# Nanobody variants against a Micromonosporaceae STAS domain-containing protein

Target, a STAS domain-containing protein from Micromonosporaceae: MTDQWVSFSKRGVAETVHLRGEIDLANAHDIGRAVVARTTLAEAVLIDLTAVSFLDSAGVRLLDLIVGDLDERGKPIRLVVGERGAARMTLQLCAFRNDLFAIDLDHAADELGG

Starting nanobody, numbered sequentially along the chain: EVQLVESGGGVVQPGGSLRLSCAASGFTIRDDIMYWYRQAAGIERELIASIDFNGITEYVDSVKGRFTISRDNSENTMYLQMNSLRAEDTGLYYCASDDFRYWLDGNGLYKYWGQGTLVTVSS

Computed backbone of the complex, before any changes:
């Protein structure tokens, strides 16, 4: 089941997606489907990557597709990567949109909720 | 070729009921997220209901309790049961589907749309 890699909670106005562990080709598709399904009515989305230990090219593509979906719907999104971590390093090396990065969930939620 | 075809729209009095159908071809709805949208005159198309691949449903507040989304995977068809209809429910109703078949292989999540079926609630 995908719940070992992804869980959901609400923080302020945002639906929060908690990713954890290794995100790769073996699980990215299932994680993506779960995220799209659970963010259908979201007004804002936080992707918590602080517990991600590994993120490969399939994981980066997953995040890019999620960001693209939310952008198309006009919904704000932030990626919580922390100050140091595997996800931050990988996304920076891939020149991922660093304007979406946040250090912690509370700060990110304040930015999206006001 | 992917195709979504809505049917079941019509004219109904306030308090009445209608059942809309969305027949899918070219893909299997079992693994997709399916949606109903509606568009009233002069308003942007709005999401009103969804059903995911686990059968979990979501509704906007304006239709919750009155509308029920469902699907029959064996007939590859999604439904919207609309009860206690009100004048403000008048509009074009579209079904839509997120195509996950090539999501990570291709250029993103593509949403397929039907052509719409008209629902008119009037005396």
């Amino acid at each position: 089941m995908t719940d070992q890699w992804v869980s959901f909670s609400k923080r302020g106005v945002a639906e929060t997606v908690h990713l954890r562990g290794e995100i790769d080709l073996a699980n990215a598709h299932d994680i993506g489907r779960a995220v799209v399904a659970r963010t259908t009515l979201a007004e804002a989305v936080l992707i918590d990557l602080t517990a991600v230990s590994f993120l490969d090219s399939a994981g980066v593509r997953l995040l890019d597709l999620i960001v693209g979906d939310l952008d198309e719907r006009g919904k704000p999104i932030r990626l919580v990567v922390g100050e140091r971590g595997a996800a931050r390093m990988t996304l920076q090396l891939c020149a991922f949109r660093n304007d979406l990065f946040a250090i912690d969930l509370d700060h990110a939620a304040d930015e999206l909720g006001g | 070729e992917v195709q979504l075809v809505e049917s079941g729209g019509g004219v109904v009095q306030p308090g009445g009921s209608l059942r809309l159908s969305c027949a899918a071809s070219g893909f299997t709805i079992r693994d997709d997220i399916m949606y109903w949208y509606r568009q009233a005159a002069g308003i942007e198309r709005e999401l009103i209901a969804s059903i995911d691949f686990n059968g979990i449903t979501e509704y906007v507040d304006s239709v919750k309790g009155r509308f029920t989304i469902s699907r029959d995977n064996s007939e590859n068809t999604m439904y919207l049961q609309m009860n206690s209809l009100r004048a403000e429910d008048t509009g074009l109703y579209y079904c839509a589907s997120d195509d996950f078949r090539y999501w990570l292989d291709g250029n993103g999540l593509y949403k397929y749309w039907g052509q719409g079926t008209l629902v008119t609630v009037s005396s």

All structures and binding outcomes here were computed, not measured.

1. Given Asp31Gly/Phe53Leu/Phe100Leu/Gly108Leu, the variant was expected to bind far more weakly than the starting design, the initial running best. In that design, Phe53 lay against target Arg33 and Ala37, and Phe100 against target Arg33 and Val36. The backbones of Asp31 and Phe100 hydrogen-bonded to target Arg33 and His29, respectively, while Gly108 grazed target Leu65. The variant could not be placed reliably, and no single swap could be blamed.

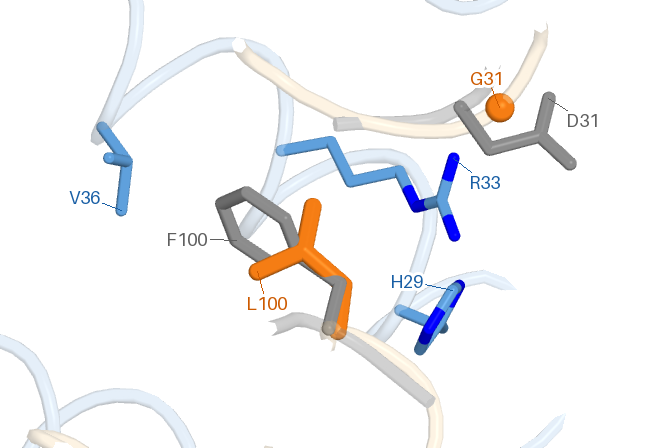
Phe100Leu and Asp31Gly near target His29, Arg33 and Val36, with old side chains gray, new ones orange and target residues blue. Here and below, any dashes link polar atoms that lie close in one sampled model; the description keeps to bonds found in a majority of the models.

2. Tyr35Arg/Asp52Ser/Phe53Leu/Phe100Val was predicted to be strongly unfavorable for binding. Tyr35 had rested on target Thr40 and Asp52 on target Ala37, so with the two phenylalanines, four contacting residues changed at once. No dependable binding geometry emerged to show which loss mattered.

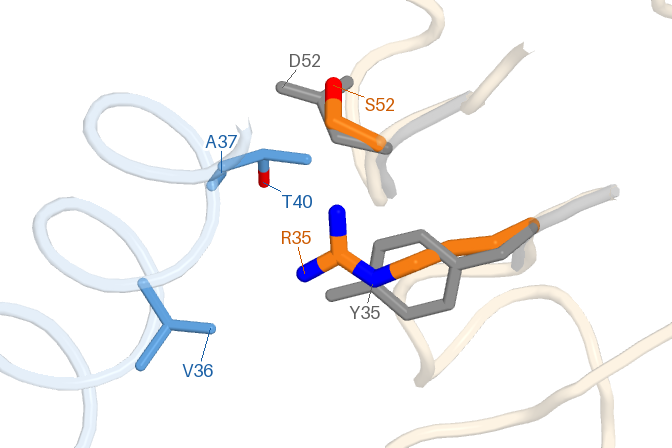
Tyr35Arg and Asp52Ser, overlaid on the earlier pose, near target Val36, Ala37 and Thr40.

3. What Ser50Leu/Phe53Arg/Tyr59Met/Gly108Lys did was reduce predicted binding. Leu50 gained packing on target Thr40 and Leu41, Met59 stayed marginal, and binder Lys108 and Asp32 formed salt bridges with target Glu72 and Arg33, respectively. However, Arg53 found no stable partner, and binder Tyr35 and Asp52 lost their packing. The new charge pairs apparently did not make up for those losses.

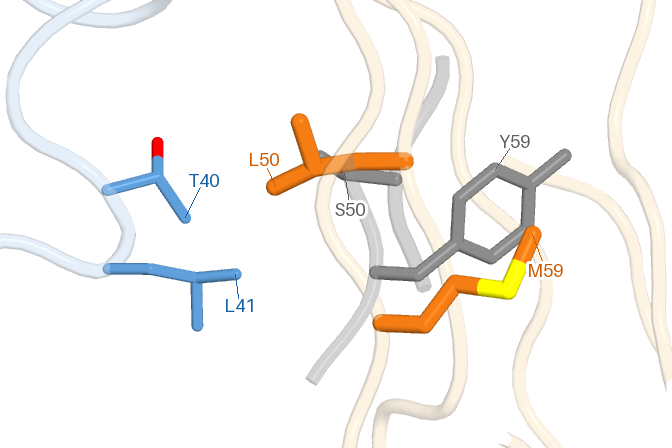
Ser50Leu and Tyr59Met beside target Thr40 and Leu41.

4. Against the target, the Phe100Ile form was predicted to perform far worse than the running best. With the ring that had covered target Arg33 and Val36 gone, the model gave no reliable complex. Isoleucine is also hydrophobic, so the site probably needed a broad, flat aromatic face, which a branched aliphatic chain cannot offer.

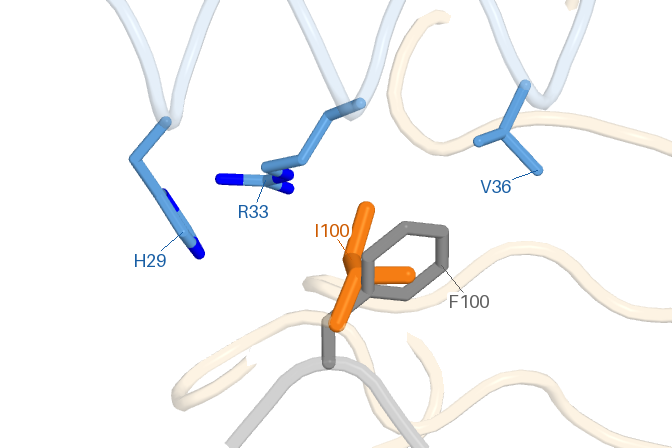
Phe100Ile beside target His29, Arg33 and Val36.

5. Given Trp103Leu, the variant was expected to roughly equal the running best in binding. Tryptophan had touched target Gly32, Val36, Leu62 and Leu65; leucine kept the first and last and added target His29. A smaller hydrophobic residue seemed adequate in this setting, but the swap was not carried forward.

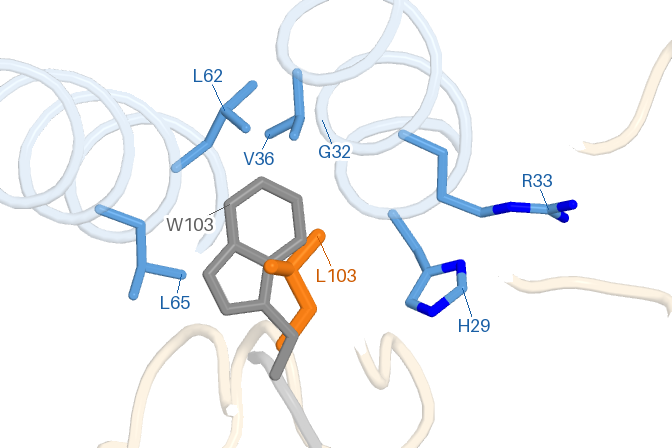
Trp103Leu among target His29, Gly32, Val36, Leu62 and Leu65.

6. Asp31Trp was computed to be highly unfavorable. Asp31 had bonded to target Arg33 through its backbone, which tryptophan could in principle also do, yet the variant had no trustworthy placement. The bulky ring may have disturbed the CDR1 loop, or the negative charge may have been useful near the arginine.

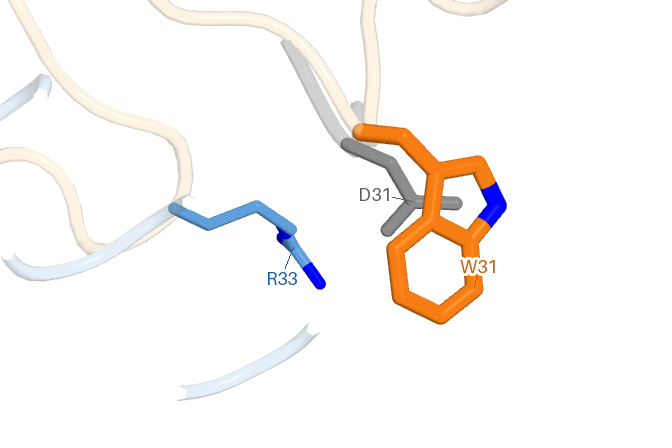
Asp31Trp, overlaid on the earlier pose, near target Arg33.

7. The effect of Ile33Val/Asp52Arg/Phe100Leu/Leu109Trp was to cut predicted binding sharply. All four original residues had leaned on target Val36, Ala37 or both, a small nonpolar patch on a helix. The modelled complex became uncertain. Losing the ring at binder position 100 fitted round 4, although the other swaps could also have contributed.

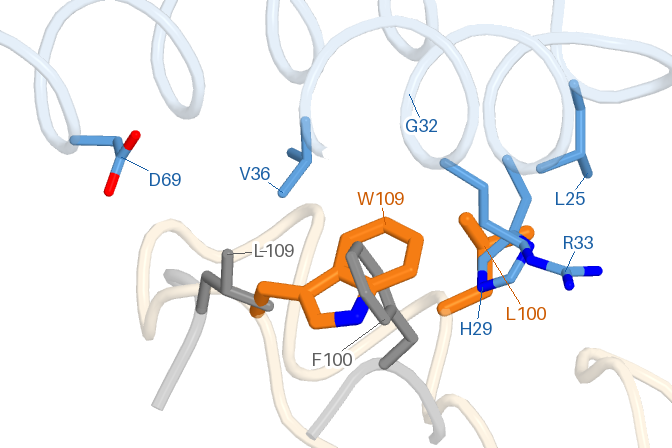
Leu109Trp and Phe100Leu with target His29, Gly32, Arg33 and Val36.

8. The Asp98Asn form performed on a par with the running best in the prediction. Both residues only brushed target Val36, suggesting that the charge at this peripheral CDR3 position mattered little. Asp98 was retained.

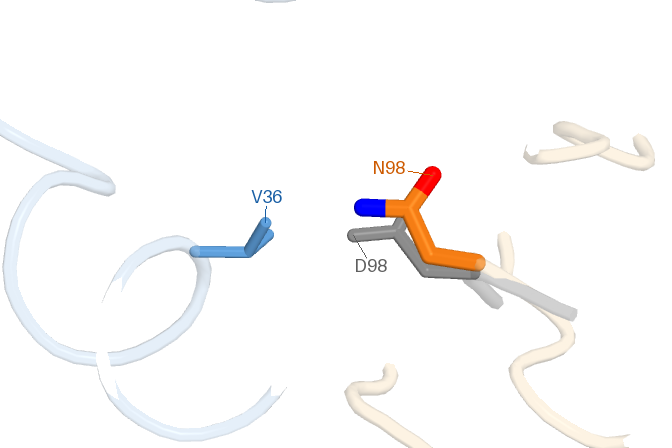
Asp98Asn near target Val36.

9. With Ser50Asn, binding was expected to stay about level with the running best. Serine had skimmed target Thr40, and asparagine reached target Ala37 and Leu41 as well, but just as lightly. Neither small polar side chain packed firmly, and the starting design remained the running best.

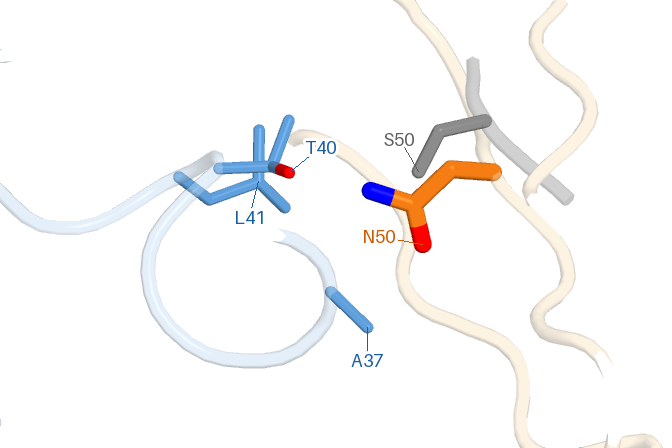
Ser50Asn facing target Ala37, Thr40 and Leu41.

10. Ile33Asp was predicted to be severely unfavorable. Binder Ile33 had covered target Val36 and Ala37, and no convincing complex was found after the swap. Burying a carboxylate against nonpolar side chains strips away its water without supplying a partner, which likely explained the drop.

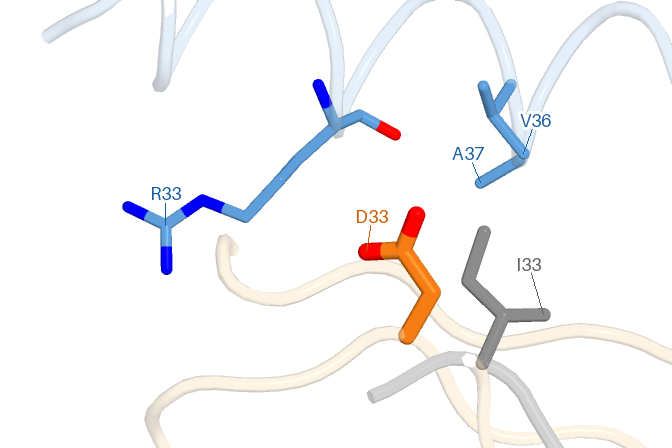
Binder Ile33Asp beside target Arg33, Val36 and Ala37.

11. What Ile33Trp/Phe53Gly/Phe100Met/Gly108Asn did was greatly weaken predicted binding. It put a much larger residue against target Val36 and Ala37, removed both rings that had contacted target Arg33, and added a side chain near target Leu65. The variant's position on the target was unresolved, so crowding and lost packing could not be told apart.

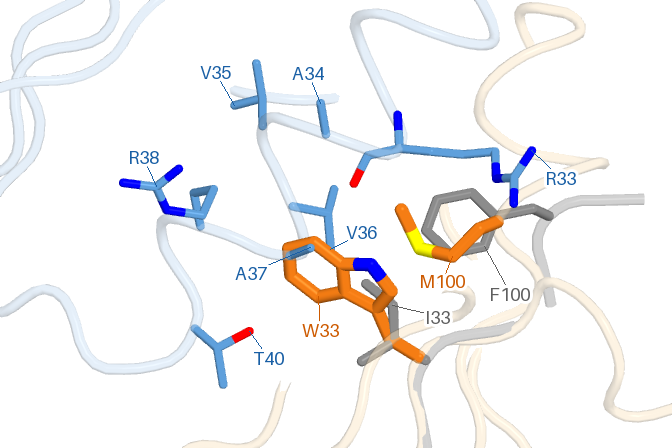
Ile33Trp and Phe100Met, overlaid on the earlier pose, along target Arg33, Val36, Ala37 and Thr40.

12. Against the target, the Glu58Lys form was predicted to perform better, and it became the running best. Lysine lay against target Leu41 as glutamate had, but also brought a positive charge close to target Arg38. That would ordinarily be repulsive, so the contacts did not explain the gain.

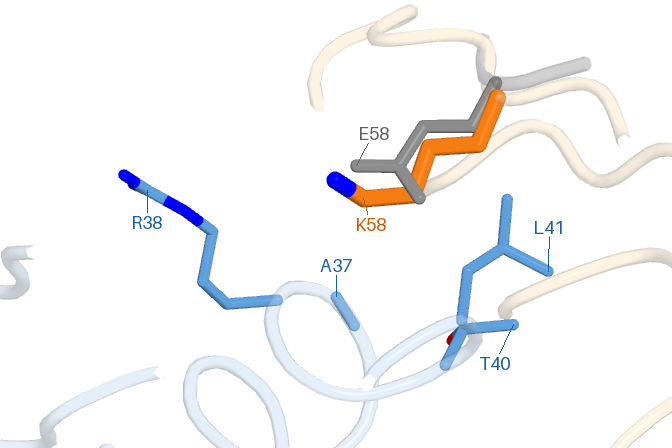
Glu58Lys near target Arg38 and Leu41.

13. Given Asp31Glu/Ser50Tyr/Phe100Trp/Trp103Tyr, the variant was expected to surpass the running best in binding, and all four swaps were carried forward. Glu31 preserved the backbone bond to target Arg33. Tyr50 reached much farther than serine, packing on target Ala37, Thr40 and Leu41 and hydrogen-bonding to the backbone of that alanine. Trp100 spread over target His29, Gly32, Arg33 and Val36, though its own backbone bond was lost. Tyr103 bonded to the backbone of target His29 and still touched target Leu65. Elsewhere, Leu104 traded target Ala28 for Ala58, and binder Tyr35 and Lys58 lost their packing. This round alone could not assign the credit.

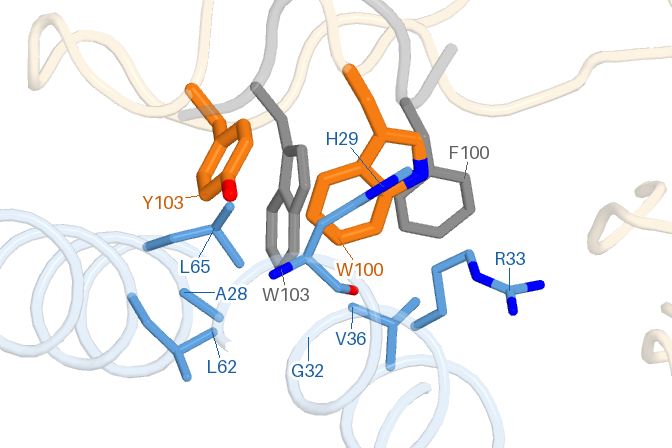
Trp103Tyr and Phe100Trp among target His29, Gly32, Arg33, Val36 and Leu65.

14. Tyr50Phe was computed to be strongly unfavorable. Phenylalanine still met target Ala37, Thr40 and Leu41, but had no hydroxyl to bond to the alanine's backbone. Because the packing partners were unchanged, that hydrogen bond appeared central to the value of Tyr50, which was kept.

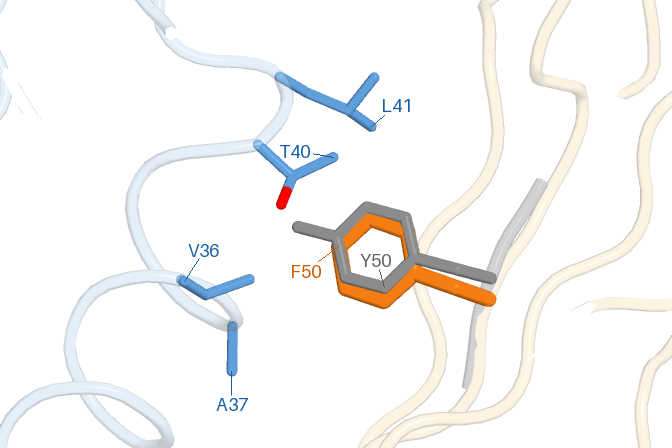
Tyr50Phe facing target Ala37, Thr40 and Leu41.

15. The effect of Glu31Asp/Tyr50Met/Leu104Tyr/Gly106Ala was to lower predicted binding. Met50 only grazed target Ala37, and Tyr103 lost its bond to target His29. Asp31 kept its backbone bond, while Ala106 made no lasting contact. Tyr104 engaged target Arg61 instead of Ala58, Lys58 bonded to the target backbone at Ala37 and Arg38, and Val60 met target Leu41. The loss of Tyr50 plausibly outweighed these additions, though it was not isolated here.

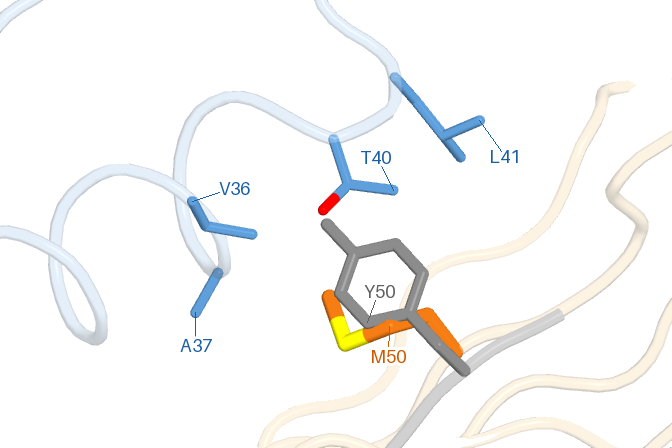
Tyr50Met beside target Val36, Ala37, Thr40 and Leu41.

16. The Asp52Arg form was predicted to perform far worse than the running best. The short aspartate had fitted against target Ala37, whereas the arginine variant had no well-defined placement. A long, positive side chain may have been too large here, or been repelled by target Arg33 and Arg38.

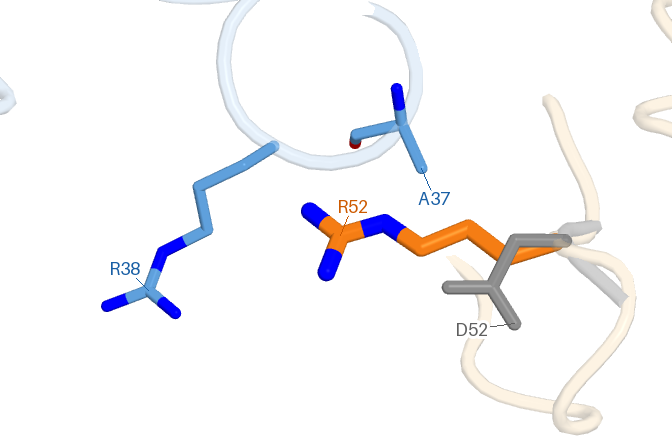
Asp52Arg, overlaid on the earlier pose, near target Ala37 and Arg38.

17. Given Tyr103Trp, the variant was expected to bind better than the running best, which it replaced. Restoring tryptophan gave up the hydrogen bond to target His29 but extended the packing from target His29 and Leu65 to Ala28, Arg61 and Leu62. Binder Leu104 also settled against target Arg61. Broad packing seemed to be worth more than the polar contact at this position.

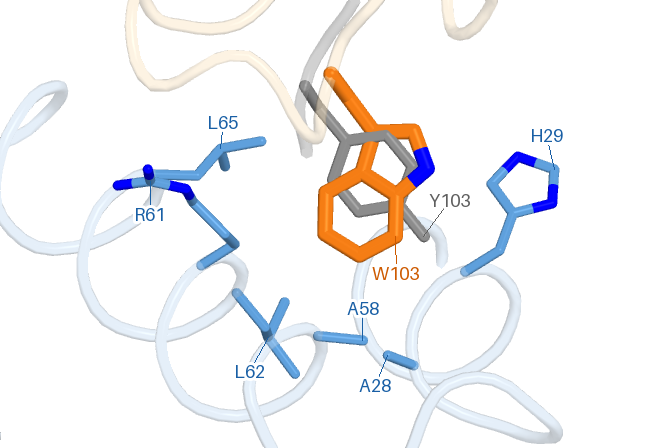
Tyr103Trp among target Ala28, His29, Arg61, Leu62 and Leu65.

18. Asp32Ser/Asp52Arg/Phe53Trp/Leu104Phe was predicted to be very unfavorable, with no reliable complex. Asp32 had hardly reached target Arg33, Phe53 had covered target Arg33 and Ala37, and Leu104 had contacted target Ala58 and Arg61. Asp52Arg had been damaging alone in round 16, so little could be concluded about the other three swaps.

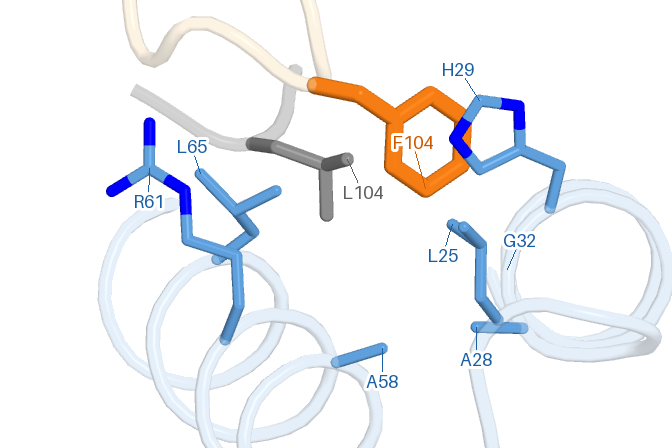
Leu104Phe near target Ala28, His29, Ala58 and Arg61.

The best design overall came from round 17. It differed from the start by Asp31Glu/Ser50Tyr/Glu58Lys/Phe100Trp and was predicted to bind far better, with a confidently modelled interface.

Final sequence: EVQLVESGGGVVQPGGSLRLSCAASGFTIREDIMYWYRQAAGIERELIAYIDFNGITKYVDSVKGRFTISRDNSENTMYLQMNSLRAEDTGLYYCASDDWRYWLDGNGLYKYWGQGTLVTVSS

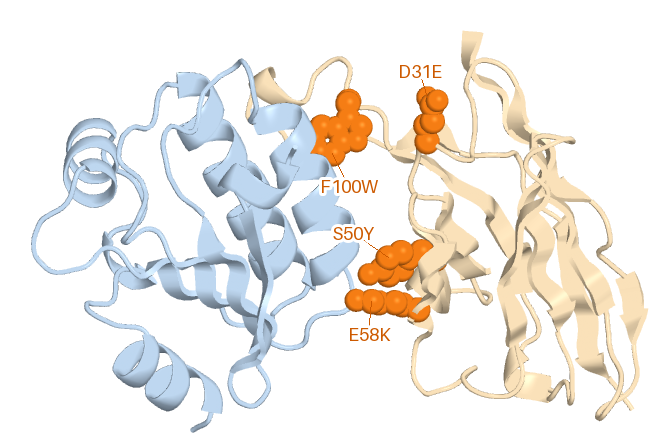
The final complex, with the target pale blue, the binder pale orange and side chains that differ from the start as orange spheres.

The predictions favored aromatic and hydrophobic cover over the target's helical face. In CDR3, that meant an aromatic ring at position 100 over target Arg33 and Val36. At binder position 103, tryptophan reaching target Leu62 and Leu65 beat tyrosine, although leucine had matched it in the starting background. Binder Leu104 and Phe53 also supplied packing, but neither was varied alone.

Around target Ala37, the models favored nonpolar Ile33, the short Asp52, and Tyr50 with its hydroxyl bonded to the target backbone. They preferred lysine to glutamate at binder position 58, for unclear reasons, and accepted either acidic residue at 31. The binder changes they argued against were an aliphatic residue at 100, a carboxylate at 33, arginine at 52, tryptophan at 31 and removal of the Tyr50 hydroxyl.